# Mutations in a minibinder against a Vibrio acyl-CoA synthetase

The starting design is a helical, 63-residue minibinder with no reliably predicted way of sitting on its target, an acyl-CoA synthetase from Vibrio (possibly just one domain). All structures and binding outcomes here are computed, and none has been measured.

Target sequence: MKRLITLTSTMLLATSAFASSFVNISGEQNISAGSFDSKTAAYEAGFNLKDSMQDMSQAERKNEFATLGYSHVGDIKLDDFKVKVEEYASNRGEVKYRSILNFDYQFKAKQKD

Starting design: SRLERELERASERGIRQGLNPFQIILIVKEIMKRKKSKKSTRYAWRIIRRVKQRVQRQQRQQQ

A model of the two together, with the target as the first chain:
Amino acid sequence: MKRLITLTSTMLLATSAFASSFVNISGEQNISAGSFDSKTAAYEAGFNLKDSMQDMSQAERKNEFATLGYSHVGDIKLDDFKVKVEEYASNRGEVKYRSILNFDYQFKAKQKD
Amino acid sequence: SRLERELERASERGIRQGLNPFQIILIVKEIMKRKKSKKSTRYAWRIIRRVKQRVQRQQRQQQ
């Protein structure tokens, strides 16, 4: 298995003065689609992952994206997908290409105590 | 079905090895491609979710 898992999330929180205490949650996330011997394979894997994520139902999105600490989670929107390919070598003479899918996410929710 | 059981076994192995679902979806889709399946990516996600929930229930019973 030559795939690496890299998950980096940046969360921005906007608080409404609304009586309901709903907040808008947005952020940016990176997900590894694996490591490959060529750039072509790395890009293909990244776009395959993008396509797979766009086919997720809201139930699946809520199950896989961290909504910990929130209730009444609304629909999760994913957009601005980019596939990044990073060249690296862990061993002398062994160049590899890491595929990373970057995207934005957003949803509305209430904060749990 | 035989395909469905194979996808469930692959999903379970991935989950128990600590792979996240985004790694697992790529594995499952490669199996479907190799078997020339016409099933959708949404079907693959449904399989993964079912297996993840089953494994989580089993782990809670062991704690």

Each mutant is made from the baseline, the best design so far, and compared with it. Residues belong to the binder unless marked as the target's.

## N to S at position 20, W to F at position 45

For the S20/F45 mutant, predicted binding moves downward. The mutations shorten a polar loop residue and shrink an aromatic ring in helix 3. Neither design settles into a dependable pose, so contacts cannot explain the drop. The starting design remains the baseline.

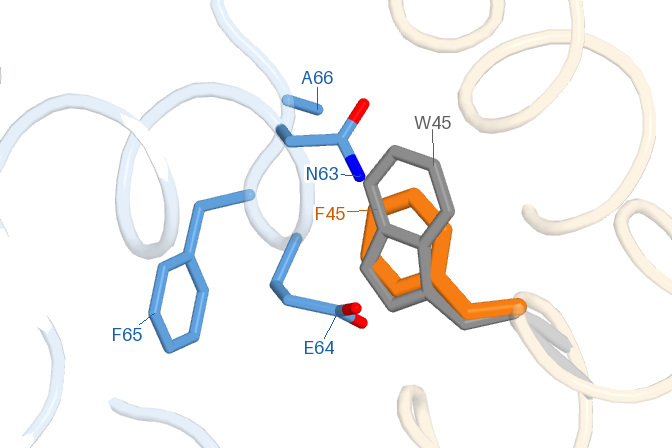
W to F at position 45 near target N63, E64 and F65, with the old binder laid onto the new pose (old side chain gray, new orange, target blue). Only one of the repeated predictions is pictured each time, with dashes for its possible hydrogen bonds; a bond that most other predictions lack is treated as absent in the text.

## F to Y at position 22, R to F at position 49

The Y22/F49 mutant is predicted to bind far more tightly than the baseline. A defined pose appears, with Y22 in helix 2 resting against target I31, L49, M56 and E64, and F49 in helix 3 against target M56, E60 and E64. Both rings plausibly suit the nonpolar surface around target M56, though their contributions cannot be separated. Both mutations carry forward.

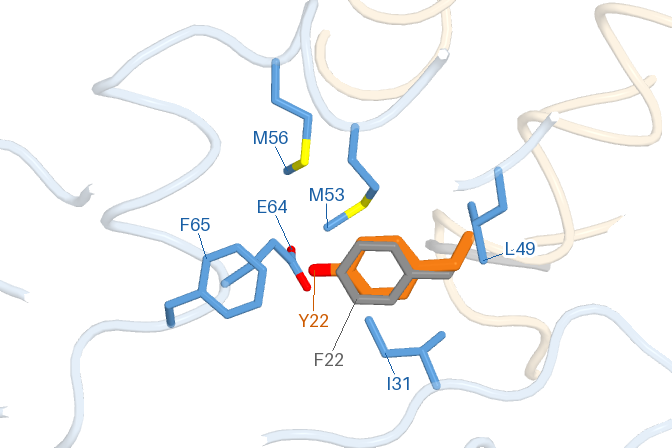
F to Y at position 22, with target I31, L49, M53, M56 and E64.

## R to K at position 34, Q to R at position 58

Our calculations indicate that K34 and R58 together favor complex formation. Position 34 in helix 2 stays positive, and position 58 in helix 3 becomes so. Neither touches the target consistently before or after, so any effect is probably indirect. Elsewhere, W45 gains contact with target M53. This mutant becomes the baseline.

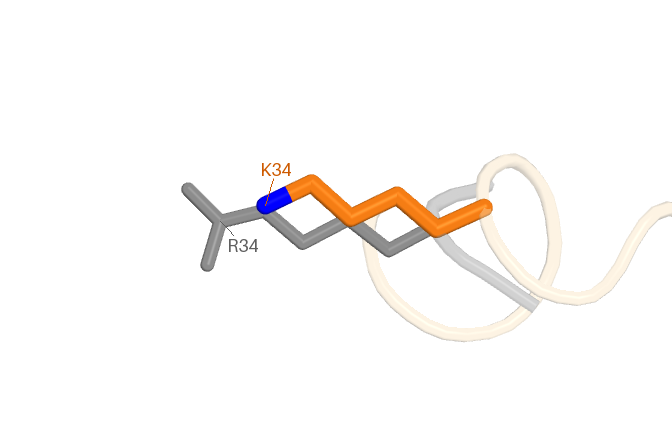
R to K at position 34, with no target residue near enough to draw.

## Y to H at position 22, K to N at position 29

Set against the baseline, the H22/N29 mutant is expected to bind far more weakly. In the baseline, Y22 lies against target I31, L49, M53, M56 and E64 and hydrogen-bonds to that glutamate. The smaller, more polar H22 keeps only target I31. In the same helix, K29 hydrogen-bonds to target N48 and S52, while the shorter N29 reaches only the serine.

The pose shifts too: L26 leaves target A45 and N48 for target A33, which Q23 no longer touches. Lost nonpolar contact and shorter reach may both contribute, and neither mutation is kept.

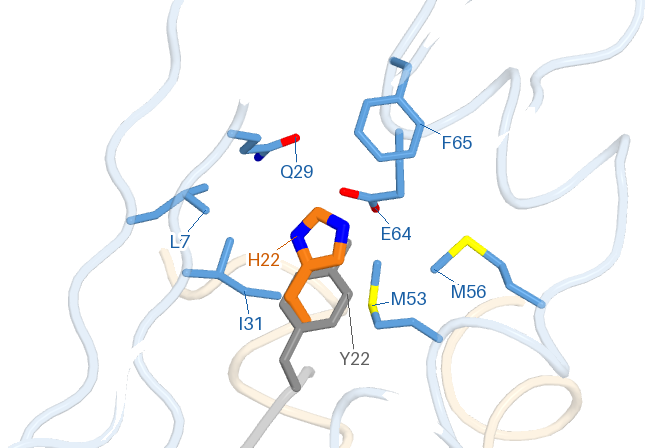
Y to H at position 22, with target I31, M53, M56 and E64.

## L to D at position 19, Q to F at position 23

With D19 and F23, predicted binding falls sharply, and no reliable pose remains. Loop residue L19 only grazes target K2, whereas Q23 in helix 2 fits against target A33 and G34 on a strand. A phenyl ring may be too bulky there, but the new charge at 19 could also matter. The baseline stands.

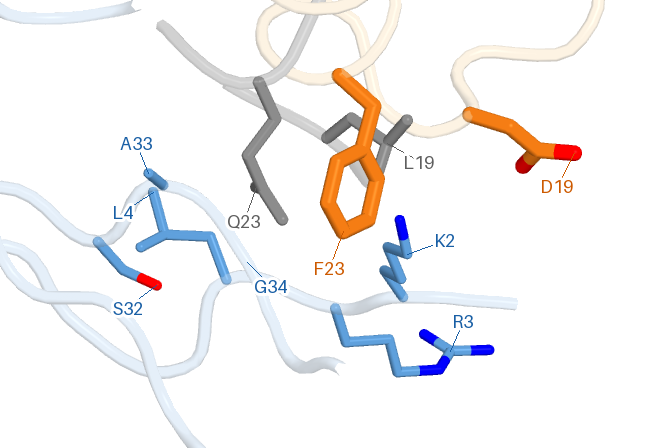
Q to F at position 23 and L to D at position 19, laid onto the earlier pose near target K2, A33 and G34.

## L to F at position 19, Y to W at position 22

The F19/W22 mutant is modelled to bind about as tightly as the baseline. F19 packs against target L4, where L19 only brushed target K2. W22 keeps target I31, M53, M56 and E64 and adds target Q29 and F65, but gives up target L49 and the hydrogen bond to target E64.

Elsewhere, gains such as a hydrogen bond from K52 to target N63 come with lost packing by Q23 and W45. The site seems able to hold a larger ring, with gains and losses roughly cancelling. The baseline is unchanged.

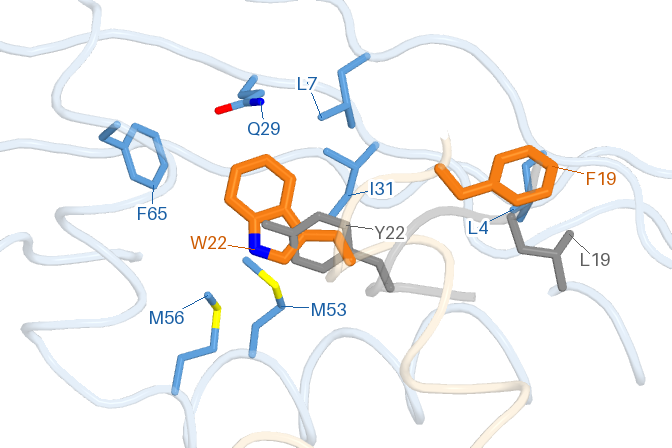
Y to W at position 22 and L to F at position 19, with target L4, Q29, I31, M53, M56 and F65.

## Q to F at position 23, F to Y at position 49

The calculations indicate that F23 with Y49 strongly disfavors complex formation. The pose becomes uncertain, leaving no clear replacement for Q23 on target A33 and G34 or F49 on target M56, E60 and E64. Both failed mutants containing F23 are consistent with crowding at the strand, though the hydroxyl of Y49 may also fit poorly. Neither mutation is kept.

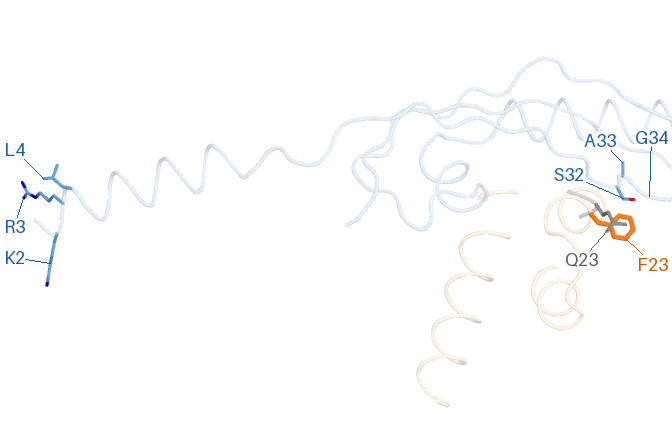
Q to F at position 23, with target S32, A33 and G34.

## Y to D at position 22, R to K at position 42

Compared with the baseline, the D22/K42 mutant is predicted to bind far more weakly. It has no dependable pose. Aspartate replaces a well-packed ring with a negative charge near target E64. In helix 3, R42 forms a salt bridge with target E60 and a hydrogen bond to the backbone of target D55, and lysine may struggle to do both. D22 is the more drastic change, but the pairing prevents assigning blame. The baseline stays.

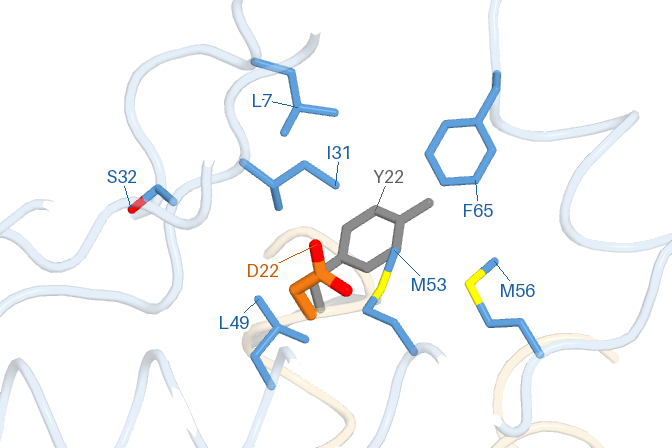
Y to D at position 22, laid onto the earlier pose among target I31, L49, M53 and M56.

## Q to Y at position 23, L to Q at position 26

Y23 and Q26 send predicted binding steeply downward, and the binder loses its defined position. L26 in helix 2 normally lies against A45, N48 and L49 of a target helix, a largely nonpolar patch that probably suits glutamine less well. Y23 also puts a large ring where Q23 meets target A33 and G34. Both mutations are dropped.

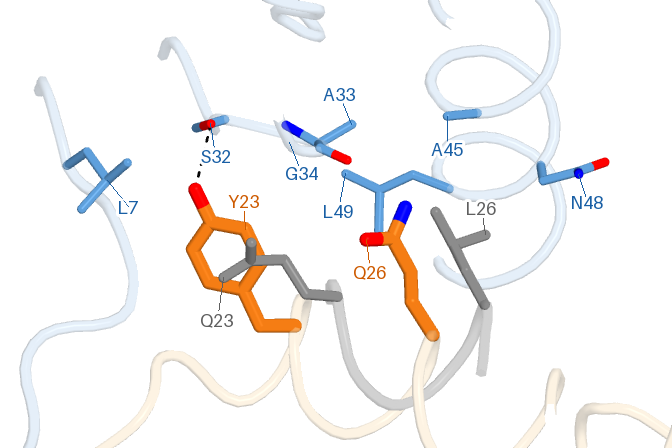
Q to Y at position 23 and L to Q at position 26, with target A33, G34, A45, N48 and L49.

## Q to A at position 23, K to M at position 29

The A23/M29 mutant is expected to bind much less tightly than the baseline. No trustworthy pose emerges. Methionine is long like lysine but lacks the amino group that bonds to target N48 and S52. Alanine may be too short to replace Q23 against the strand, so bulk cannot explain every failure involving position 23. The baseline holds.

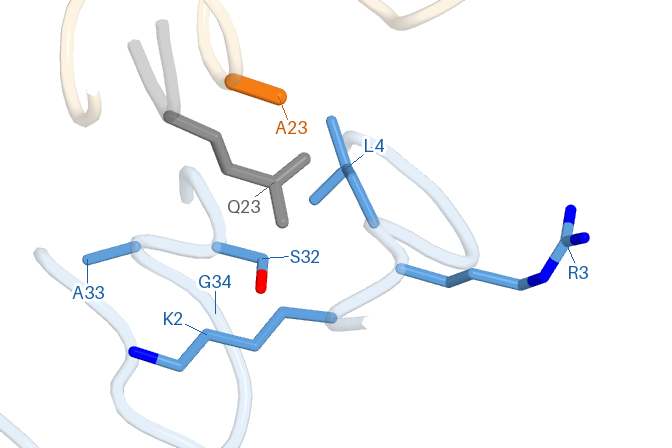
Q to A at position 23, laid onto the earlier pose beside target S32, A33 and G34.

## L to M at position 19, V to A at position 28

Our calculations indicate that M19 and A28 together favor the complex. The flexible M19 skims target L4 instead of target K2, and position 28 in helix 2 has no lasting target contact as either residue. W45 loses its contact with target M53, so the contacts do not explain the gain. Both mutations join the baseline.

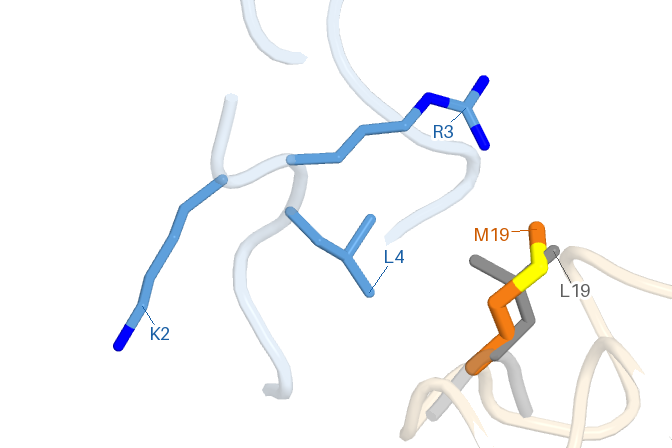
L to M at position 19, with target K2, R3 and L4.

## Y to S at position 22, T to K at position 41

Next to the new baseline, the S22/K41 mutant is far weaker in predicted binding. Its placement is unresolved. Serine keeps a hydroxyl but lacks the ring that spans target I31, L49, M53 and M56. In helix 3, the compact T41 sits against target S52 and D55, where lysine may be too long despite its complementary charge. Neither mutation is kept.

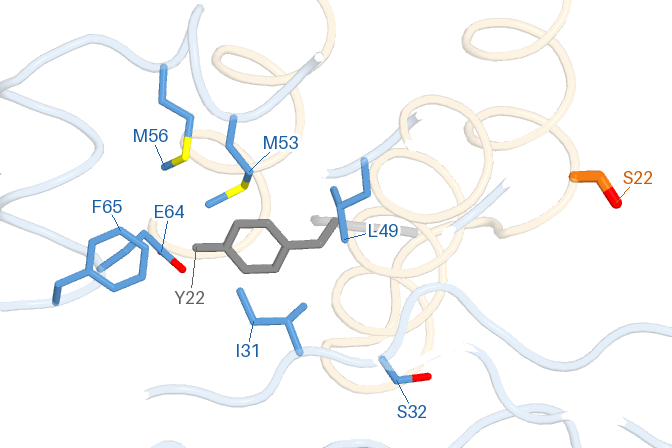
Y to S at position 22, laid onto the earlier pose among target I31, L49, M53, M56 and E64.

## L to R at position 26, F to Y at position 49

For R26 with Y49, computed binding drops a long way, and no stable placement is found. Arginine brings a long, charged side chain to the leucine's spot on target A45, N48 and L49. Y49 again adds a hydroxyl to the ring beside target M56, but both its appearances involve another interface mutation, so its own cost is unknown. The baseline stays.

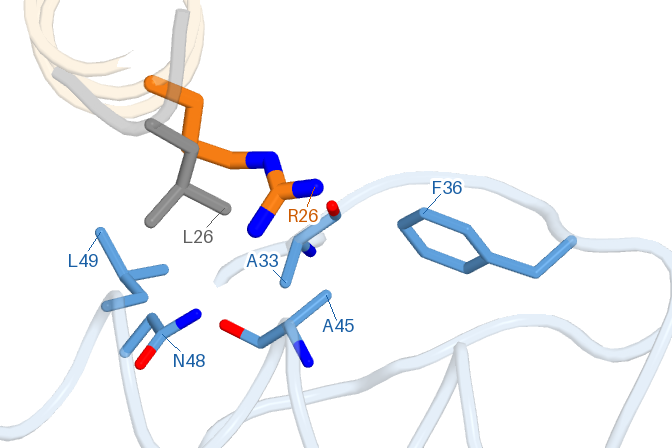
L to R at position 26, with target A45, N48 and L49.

## M to D at position 19, L to P at position 26

The D19/P26 mutant is predicted to bind far less tightly than the baseline. Its pose cannot be pinned down. Proline lacks a backbone NH and probably distorts helix 2, besides removing the leucine that meets target A45, N48 and L49. D19 swaps a light nonpolar touch on target L4 for a charge. Both are discarded.

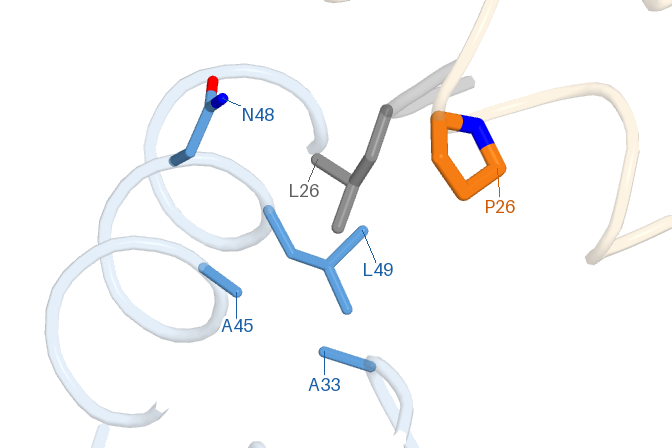
L to P at position 26, laid onto the earlier pose near target A33, A45, N48 and L49.

## Q to S at position 23, K to I at position 29

By calculation, S23 with I29 strongly disfavors complex formation, leaving no credible pose. Serine is polar but may fall short of target A33, which Q23 touches. Isoleucine, like methionine, cannot donate side-chain hydrogen bonds to target N48 and S52. The baseline is retained.

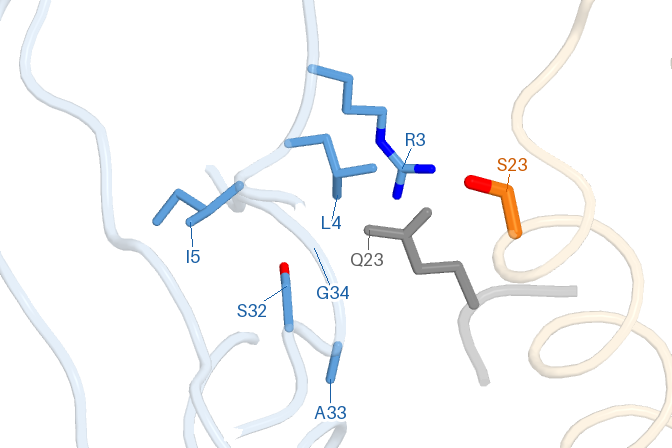
Q to S at position 23, laid onto the earlier pose beside target S32, A33 and G34.

## G to Y at position 18, Q to R at position 23

Versus the baseline, the Y18/R23 mutant is modelled to bind much more weakly. It has no settled pose. G18 makes only glancing contact with target L4, but its flexibility may help the loop turn. Arginine adds length and charge where Q23 meets target A33. Either could be responsible, and neither is kept.

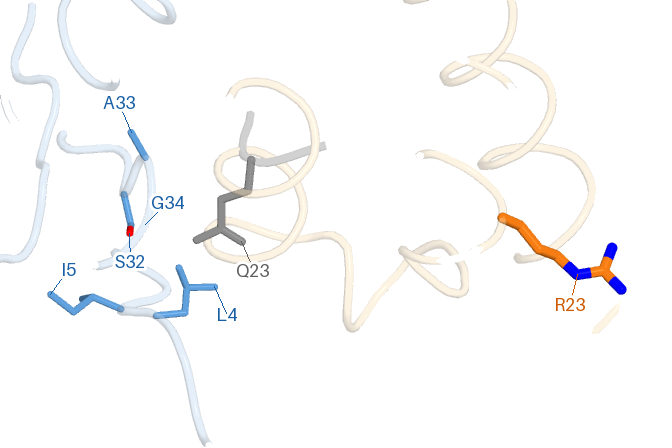
Q to R at position 23, laid onto the earlier pose near target L4, I5, A33 and G34.

## Y to W at position 22, F to K at position 49

With W22 and K49, predicted binding declines sharply, and the pose is no longer dependable. W22 is tolerated alongside F19 in an earlier baseline, so suspicion falls mainly on K49. Lysine could pair with target E60 or E64, but probably cannot replace the ring's packing on target M56. The baseline stands.

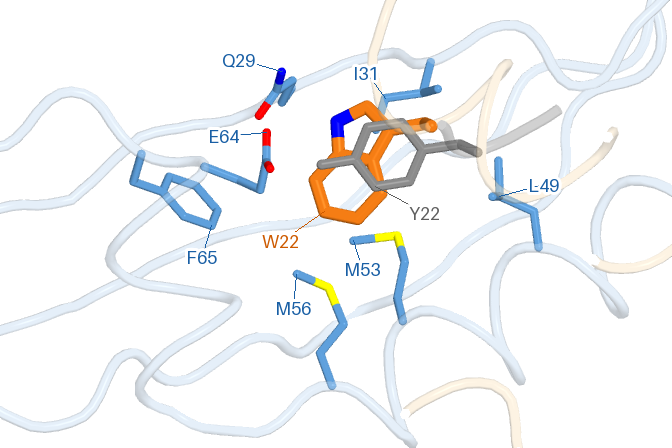
Y to W at position 22, with target I31, L49, M53, M56 and F65.

## The best design and what this target wants

The best design carries M19, Y22, A28, K34, F49 and R58. It has a confidently modelled interface and is predicted to bind far more tightly than the start.

Final design: SRLERELERASERGIRQGMNPYQIILIAKEIMKKKKSKKSTRYAWRIIFRVKQRVQRRQRQQQ

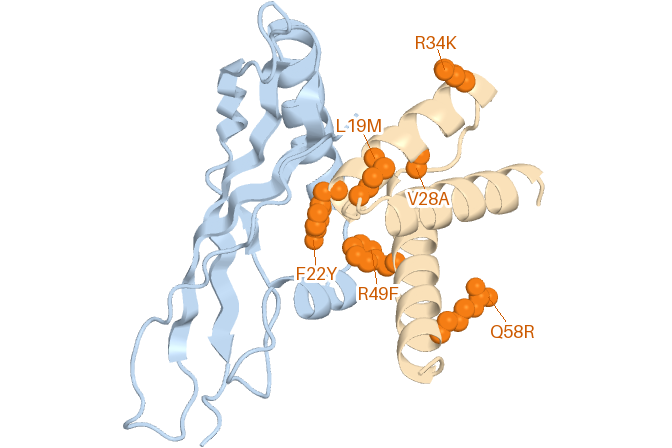
The final complex, with the target pale blue, the binder pale orange and side chains that differ from the start as orange spheres.

The predictions favor a nonpolar center supplied by helices 2 and 3. Position 22 suits a large aromatic residue against target I31, M53 and M56: tyrosine, which also hydrogen-bonds to target E64, or possibly tryptophan. Position 49 suits phenylalanine beside target M56, and position 26 suits leucine on target A45 and L49. W45 lies against target S52, D55 and M56 and hydrogen-bonds to the serine's backbone.

Around this center, the predictions favor long, positive side chains: K29 hydrogen-bonding to target N48 and S52, R42 pairing with target E60, and K52 with target E64. They also favor keeping Q23 against target A33 and the compact T41 against target S52 and D55. Position 19 accepts nonpolar residues.

Mutations come in pairs here, so individual preferences are inferred. The predictions argue against small or polar replacements for the ring at 22, any tested replacement for Q23, polar residues or proline at 26, shorter or nonpolar residues at 29, aspartate at 19, and a charged residue in place of the ring at 49.